# Mutating a minibinder against Streptomyces ferredoxin

The target is ferredoxin from Streptomyces.

Target sequence: MQSAGRDGGFGAAPTGYPPDVTSTTSQQELFRFLEDRFACAQACTECARACALRASLVDPDGTEQQELVRRKGIMCAEVCDATCRVLSEDSSMDEAGIRAQLEWCRTVCLECAHVFDKHPGTEESAAACRACAETCTDFIATLV

Starting binder: MRYRLYYRFFKSLSRNIRRFSKQYKRRKKAYKKNKSEKSFQRLLKLREKWFKFMAKSYEEWLKL

The two are predicted to dock like this:
Amino acid sequence: MQSAGRDGGFGAAPTGYPPDVTSTTSQQELFRFLEDRFACAQACTECARACALRASLVDPDGTEQQELVRRKGIMCAEVCDATCRVLSEDSSMDEAGIRAQLEWCRTVCLECAHVFDKHPGTEESAAACRACAETCTDFIATLV
Amino acid sequence: MRYRLYYRFFKSLSRNIRRFSKQYKRRKKAYKKNKSEKSFQRLLKLREKWFKFMAKSYEEWLKL
Repeated sequence: MQSAGRDGGFGAAPTGYPPDVTSTTSQQELFRFLEDRFACAQACTECARACALRASLVDPDGTEQQELVRRKGIMCAEVCDATCRVLSEDSSMDEAGIRAQLEWCRTVCLECAHVFDKHPGTEESAAACRACAETCTDFIATLV
Repeated sequence: MRYRLYYRFFKSLSRNIRRFSKQYKRRKKAYKKNKSEKSFQRLLKLREKWFKFMAKSYEEWLKL
């Protein structure tokens, strides 16, 4: 029983799979890591982009509704960015911490989508928020 | 002005993550078709490139 990632030194396990490609467990670990995290990270960064776009288009001296779109958009973009970075870290946080971050991200995305629904021309950005929330739900389901 | 810098940062981030996801799909497909040491190493290298990119992206974030 040999953990292939640990043979590469103190930080090798989080940063890569060692050259023992014959290990089925190590291959499954790499695929699971990449499959679950790329899908969620992609949705989070797309949501962050869409929310930042909406915030950048709002007149800062506009209506109260426009200001709410700006504030919620920036908040959502920042939370989604943080979520993406959590997913891009190699064990810097346990599963309870990852779950908490994803649950918060999902909450913020759904709230932001709700705010966008009340503002014309935000349909694509609201969809991005809902897609991100859905991928957060899917990722949470993979945690024990 | 700050919101424009925010948008440009996240637009670039999203584009790069999408490129990584596309590369993963191609390298995974190649690995499943021909399960060689080389094709598996390309998947490992992709993960390392992703981590390195995210570290550089964090440095750019700190400048916002």

All structures and binding effects here are computed, not measured.

## I17V and F40V

Here I17V and F40V together raise predicted binding. In the binder's first helix, Val17 keeps the target's Gln42 but lets go of Ala41 and Thr45. In the second, Val40 keeps the target's Gln27 but loses Val21 and Leu30. Meanwhile, binder Trp50 gains a hydrogen bond to target Ser88. Smaller side chains may let the helices settle differently, though neither mutation can be credited alone. Both carry forward.

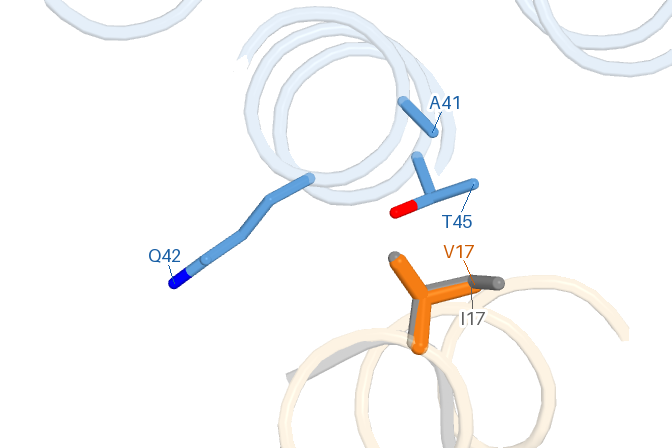
I17V beside target Ala41, Gln42 and Thr45, with the old side chain gray, the new one orange and target residues blue. Only one of the repeated predictions is pictured each time, with dashes for its possible hydrogen bonds; the text counts only contacts that most of the models share.

## Y3M

Predicted affinity after Y3M stands above that of the best design so far. Near the start of the first helix, Tyr3 lay against the target's Ser56 and Ile74 and hydrogen-bonded to Arg70. Met3 trades Arg70 for Ala55. A flexible, nonpolar chain may fit this patch better than a rigid ring. Met3 stays.

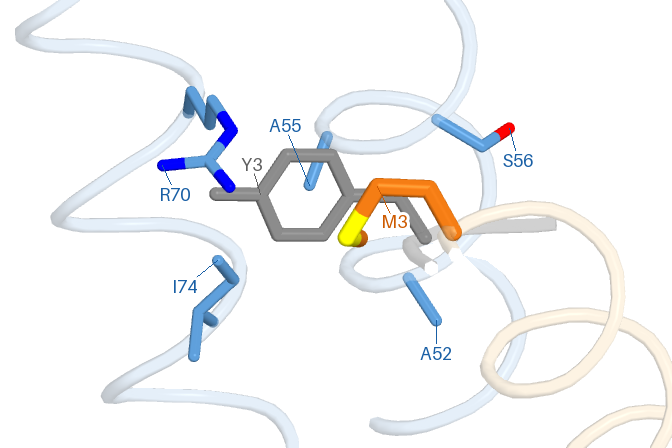
Y3M with target Ala55, Ser56, Arg70 and Ile74.

## F9L

For F9L, the predicted verdict is a large loss. The binder's Phe9 only grazes target Asp81 and Arg85, yet with leucine no reliable binding pose emerges. The contacts do not explain this, and Phe9 remains.

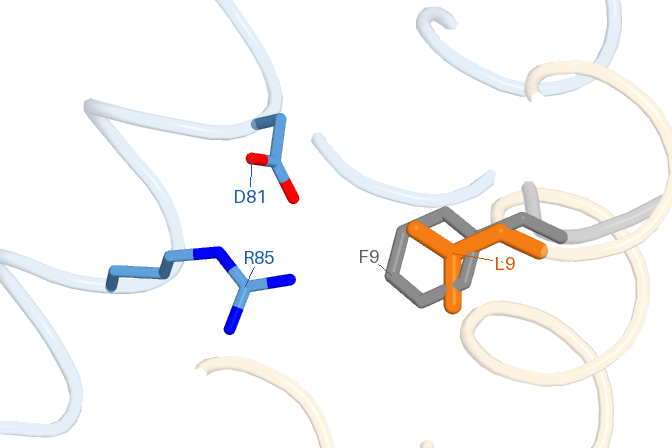
F9L near target Asp81 and Arg85.

## Y24N

In the model, Y24N makes the binder far less sticky toward the target. Tyr24, in the first helix, rests on the target's Phe31, Leu34 and Phe38 and hydrogen-bonds to Glu35. The variant cannot be placed with confidence, probably because short, polar asparagine cannot cover this hydrophobic patch. Tyr24 is kept.

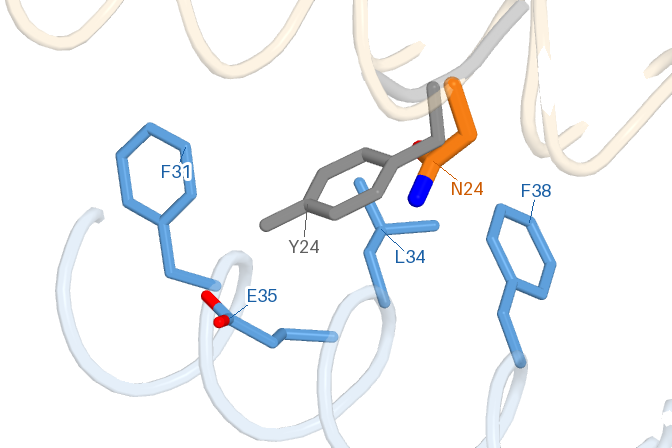
Y24N laid onto the earlier pose, with target Phe31, Leu34, Glu35 and Phe38.

## M3F, K11M and V40L

The variant with M3F, K11M and V40L has much lower predicted affinity than the best design so far. Phe3 swaps the target's Ala55 for Arg70, Met11 scarcely reaches target Arg49, and Leu40 loses the packing that valine had settled into on target Val21 and Gln27. Any of these could be responsible, and all are dropped.

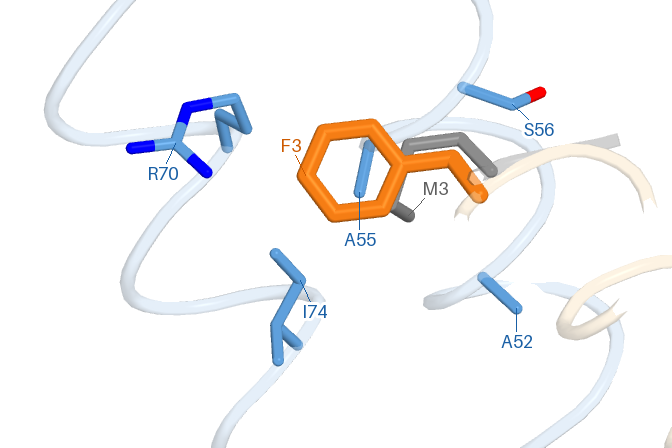
M3F with target Ala55, Ser56, Arg70 and Ile74.

## L44F and F51I

With L44F and F51I, predicted binding parallels the best design so far. In the second helix, Phe44 adds the target's Pro19 and Ser26 to leucine's partners, Val21 and Leu30. Ile51 holds only target Phe33, losing Ser88, Glu89 and Asp90. Neither mutation is adopted here.

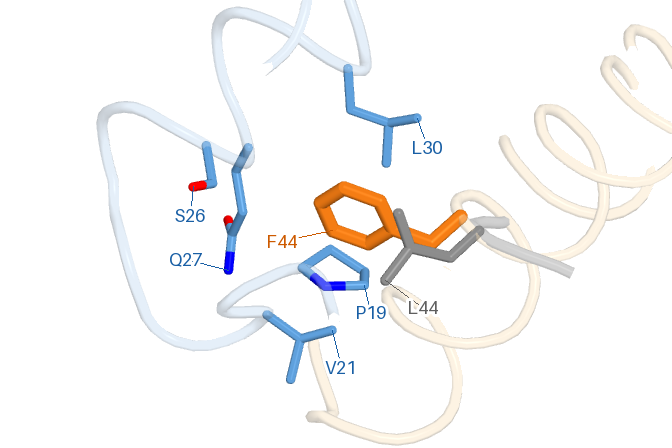
L44F among target Pro19, Val21, Ser26 and Leu30.

## Y6V and Y58D

Here Y6V and Y58D keep predicted binding steady. Val6 gives up tyrosine's packing on target Ile74 and its hydrogen bond to Glu78. In the binder's third helix, Asp58 replaces packing on target Arg85 with a salt bridge. The new charge pair may offset the loss, or both may matter little. The tyrosines stay.

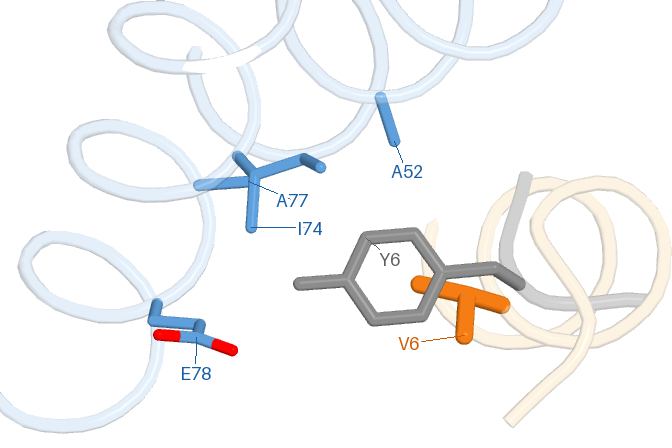
Y6V near target Ala52, Ile74 and Glu78.

## F51I

Expected affinity after F51I alone is level with the best design so far. Isoleucine retains the target's Phe33 and Asp90 while releasing Ser88 and Glu89, suggesting that the ring's extra reach adds little. Phe51 remains.

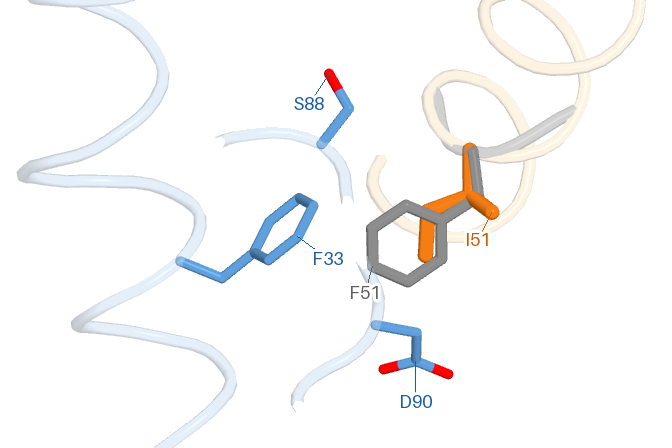
F51I with target Phe33, Ser88 and Asp90, the old binder laid onto the new pose.

## S14K

The computed verdict on S14K is a heavy loss. The binder's Ser14 nestles against target Thr45 and Arg49 and hydrogen-bonds to Glu46. Lysine yields no trustworthy pose. It is probably too long for this space, and its charge may repel Arg49. Serine is retained.

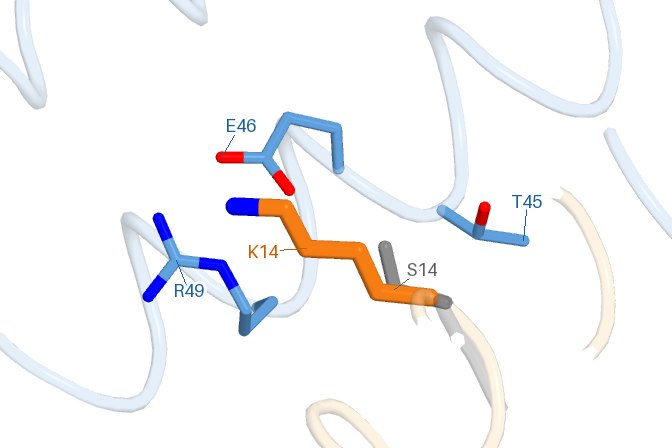
S14K laid onto the earlier pose, with target Thr45, Glu46 and Arg49.

## K11R

K11R is predicted to leave the binder about as sticky as before. Both long, positive side chains lie against the target's Arg49, so this conservative swap finds no new partner. Lys11 stays.

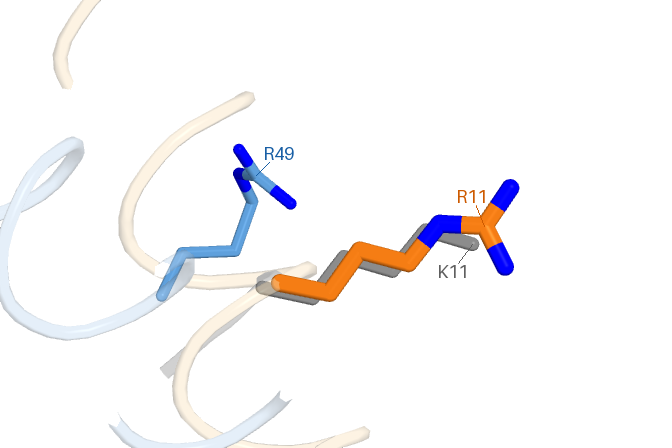
K11R beside target Arg49.

## R18Y

The R18Y variant has similar predicted affinity to the best design so far. Tyrosine gives up a salt bridge to target Glu46 and merely brushes Gln42. That bridge seems dispensable, as is common when water competes for the charges. The mutation is not kept.

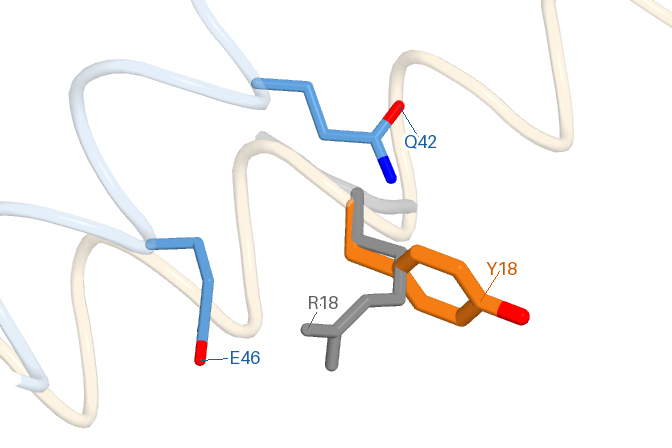
R18Y near target Gln42 and Glu46.

## S21L, L44F and A55R

In predicted binding, the variant with S21L, L44F and A55R outperforms the best design so far. Leu21 exchanges serine's hydrogen bond to target Gln42 for packing on Gln42 and Phe38. Phe44 again extends to target Pro19 and Ser26, while Arg55, in a binder loop, finds no lasting partner. Added hydrophobic coverage may help, but no mutation is tested alone. All three carry forward.

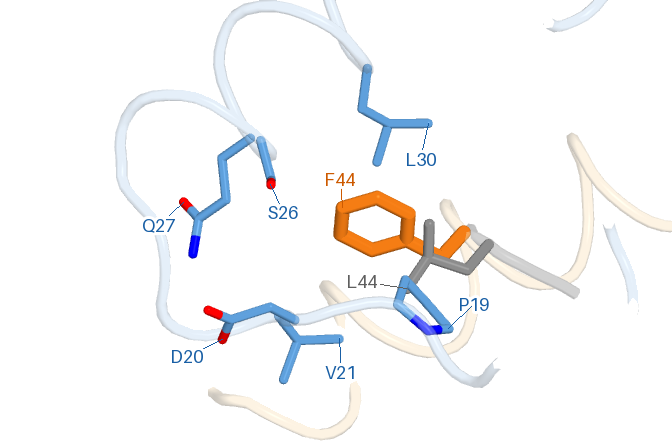
L44F with target Pro19, Val21, Ser26 and Leu30.

## F9L, V17K and F20A

Here F9L, V17K and F20A sharply lower predicted binding, and no dependable pose is found. Lys17 puts a charge where valine now fits against target Ala41, Gln42 and Thr45, and Ala20 removes a ring that skimmed target Phe38. Since F9L was very damaging alone, the other two cannot be judged. None is kept.

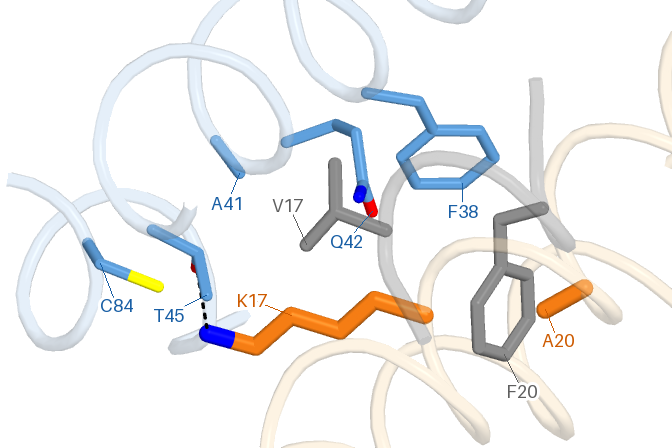
V17K and F20A near target Phe38, Ala41, Gln42 and Thr45.

## W50F

Modelled affinity after W50F falls below that of the best design so far. Trp50, in the second helix, spans the target's Phe33, Phe38, Ala41, Cys84 and Ser88, and hydrogen-bonds to Ser88. Phenylalanine reaches only Phe38 and Ser88 and has no ring NH to donate. Both size and bonding may matter, and Trp50 stays.

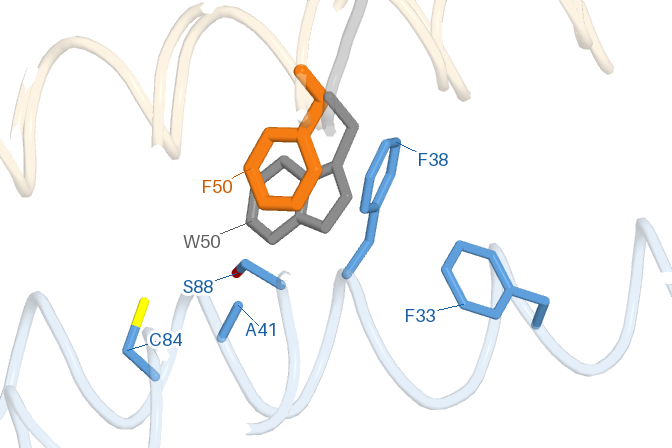
W50F among target Phe33, Phe38, Ala41, Cys84 and Ser88.

## F9T, Y24V and F51I

Together, F9T, Y24V and F51I bring a large predicted loss. Thr9 has no stable target contact, Val24 still meets target Leu34 and Phe38 but cannot hydrogen-bond to Glu35, and Ile51 loses target Ser88. F51I was neutral earlier, so the missing rings at binder positions 9 and 24 are likelier causes. All are discarded.

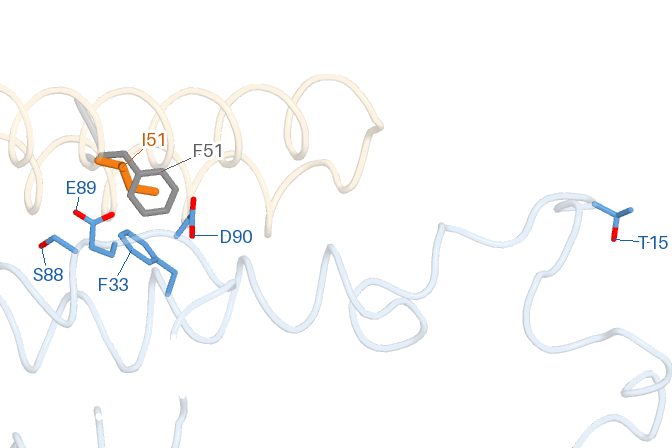
F51I near target Phe33, Ser88 and Asp90.

## F9Y

By prediction, F9Y makes the binder no more or less sticky. Tyrosine adds hydrogen bonds to target Asp81 and Arg85 without evident benefit. Set beside leucine and threonine, this suggests that the aromatic ring is what matters, perhaps by supporting the binder's own structure. Phe9 is kept.

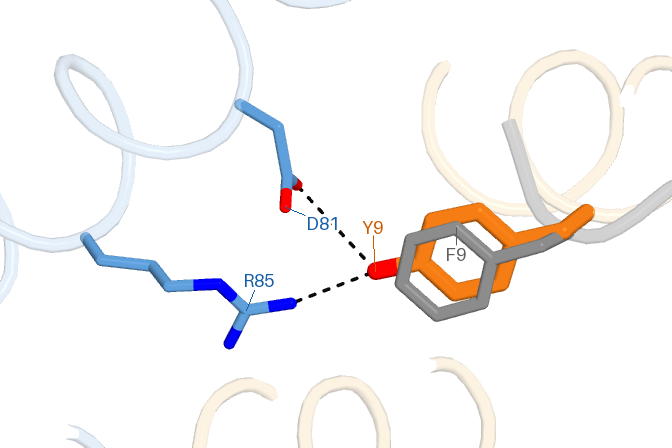
Close-up of F9Y with target Asp81 and Arg85.

## M54P

The M54P variant has higher predicted affinity than the best design so far. In the binder's loop, Met54 touched target Cys84, Arg85 and Ser88, with a backbone hydrogen bond to Arg85. Pro54 makes no persistent contact, but binder Tyr7 and Tyr31 gain hydrogen bonds to target Arg49 and Gln27. Trp50's bond moves from target Ser88 to the Leu87 backbone. Proline restricts the backbone and may act indirectly by reshaping the loop. It carries forward.

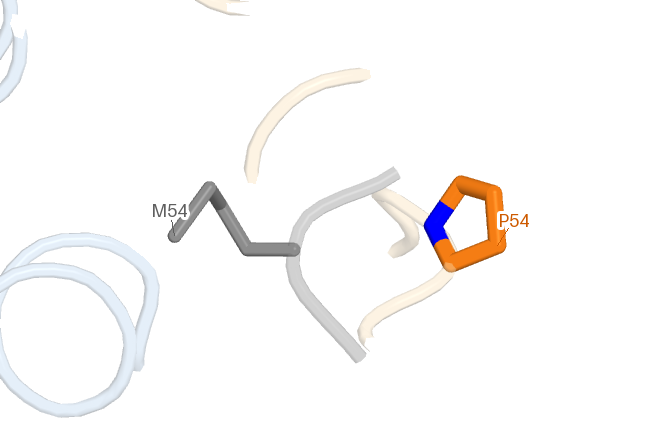
M54P, with the old binder laid onto the new pose and no target residue close enough to draw.

## W50F with Pro54 in place

Predicted binding of this W50F variant falls far short of the best design so far. Phenylalanine matches tryptophan's packing partners, target Phe33, Phe38, Ala41, Leu87 and Ser88, but loses the hydrogen bond to Leu87's backbone. Binder Tyr7 also loses its bond to target Arg49. Both W50F designs remove the ring NH, suggesting that this donor matters. Trp50 remains.

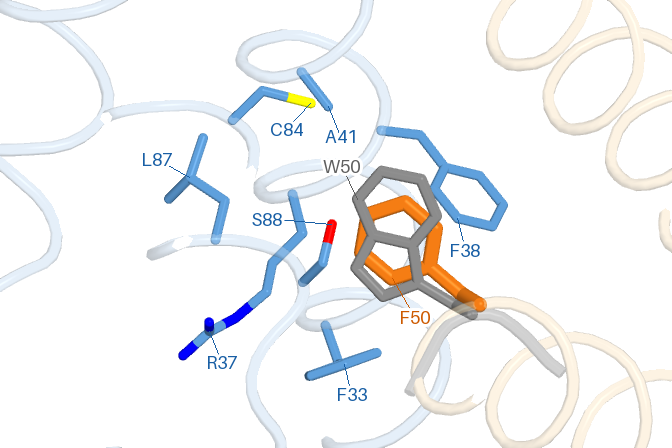
W50F among target Phe33, Phe38, Ala41, Leu87 and Ser88.

## The final design

The best design carries Y3M, I17V, S21L, F40V, L44F, M54P and A55R. It is predicted to bind far better than the start, with a confidently modelled interface.

Final binder: MRMRLYYRFFKSLSRNVRRFLKQYKRRKKAYKKNKSEKSVQRLFKLREKWFKFPRKSYEEWLKL

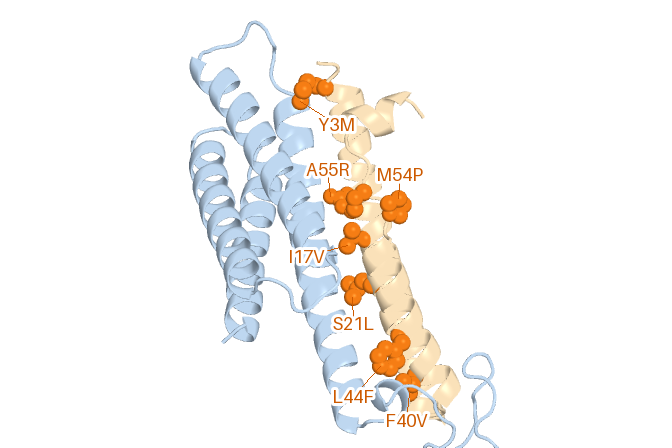
The final complex, with the target pale blue, the binder pale orange and mutated side chains as orange spheres.

## What this target wants

The predictions favor two aromatic anchors that also donate hydrogen bonds. Binder Tyr24 covers target Leu34 and Phe38 while bonding to Glu35, and Trp50 spans target Phe33, Phe38 and Ala41 while bonding to the Leu87 backbone. Binder Tyr7 and Phe10 also pack around target Ala52, though neither was varied.

Elsewhere in the binder, the models favor flexible methionine at 3, an aromatic ring at 9, small serine at 14 facing target Glu46, and proline at 54. Valines at 17 and 40, leucine at 21 and phenylalanine at 44 are supported only in combination. In the final loop, binder Arg55 pairs with target Asp81, despite lying near the like charge of Arg85. Binder positions 11, 18 and 51 tolerate the swaps tried singly.

The predictions argue against shrinking either anchor, removing the ring at 9, or crowding position 14 with a long, charged side chain.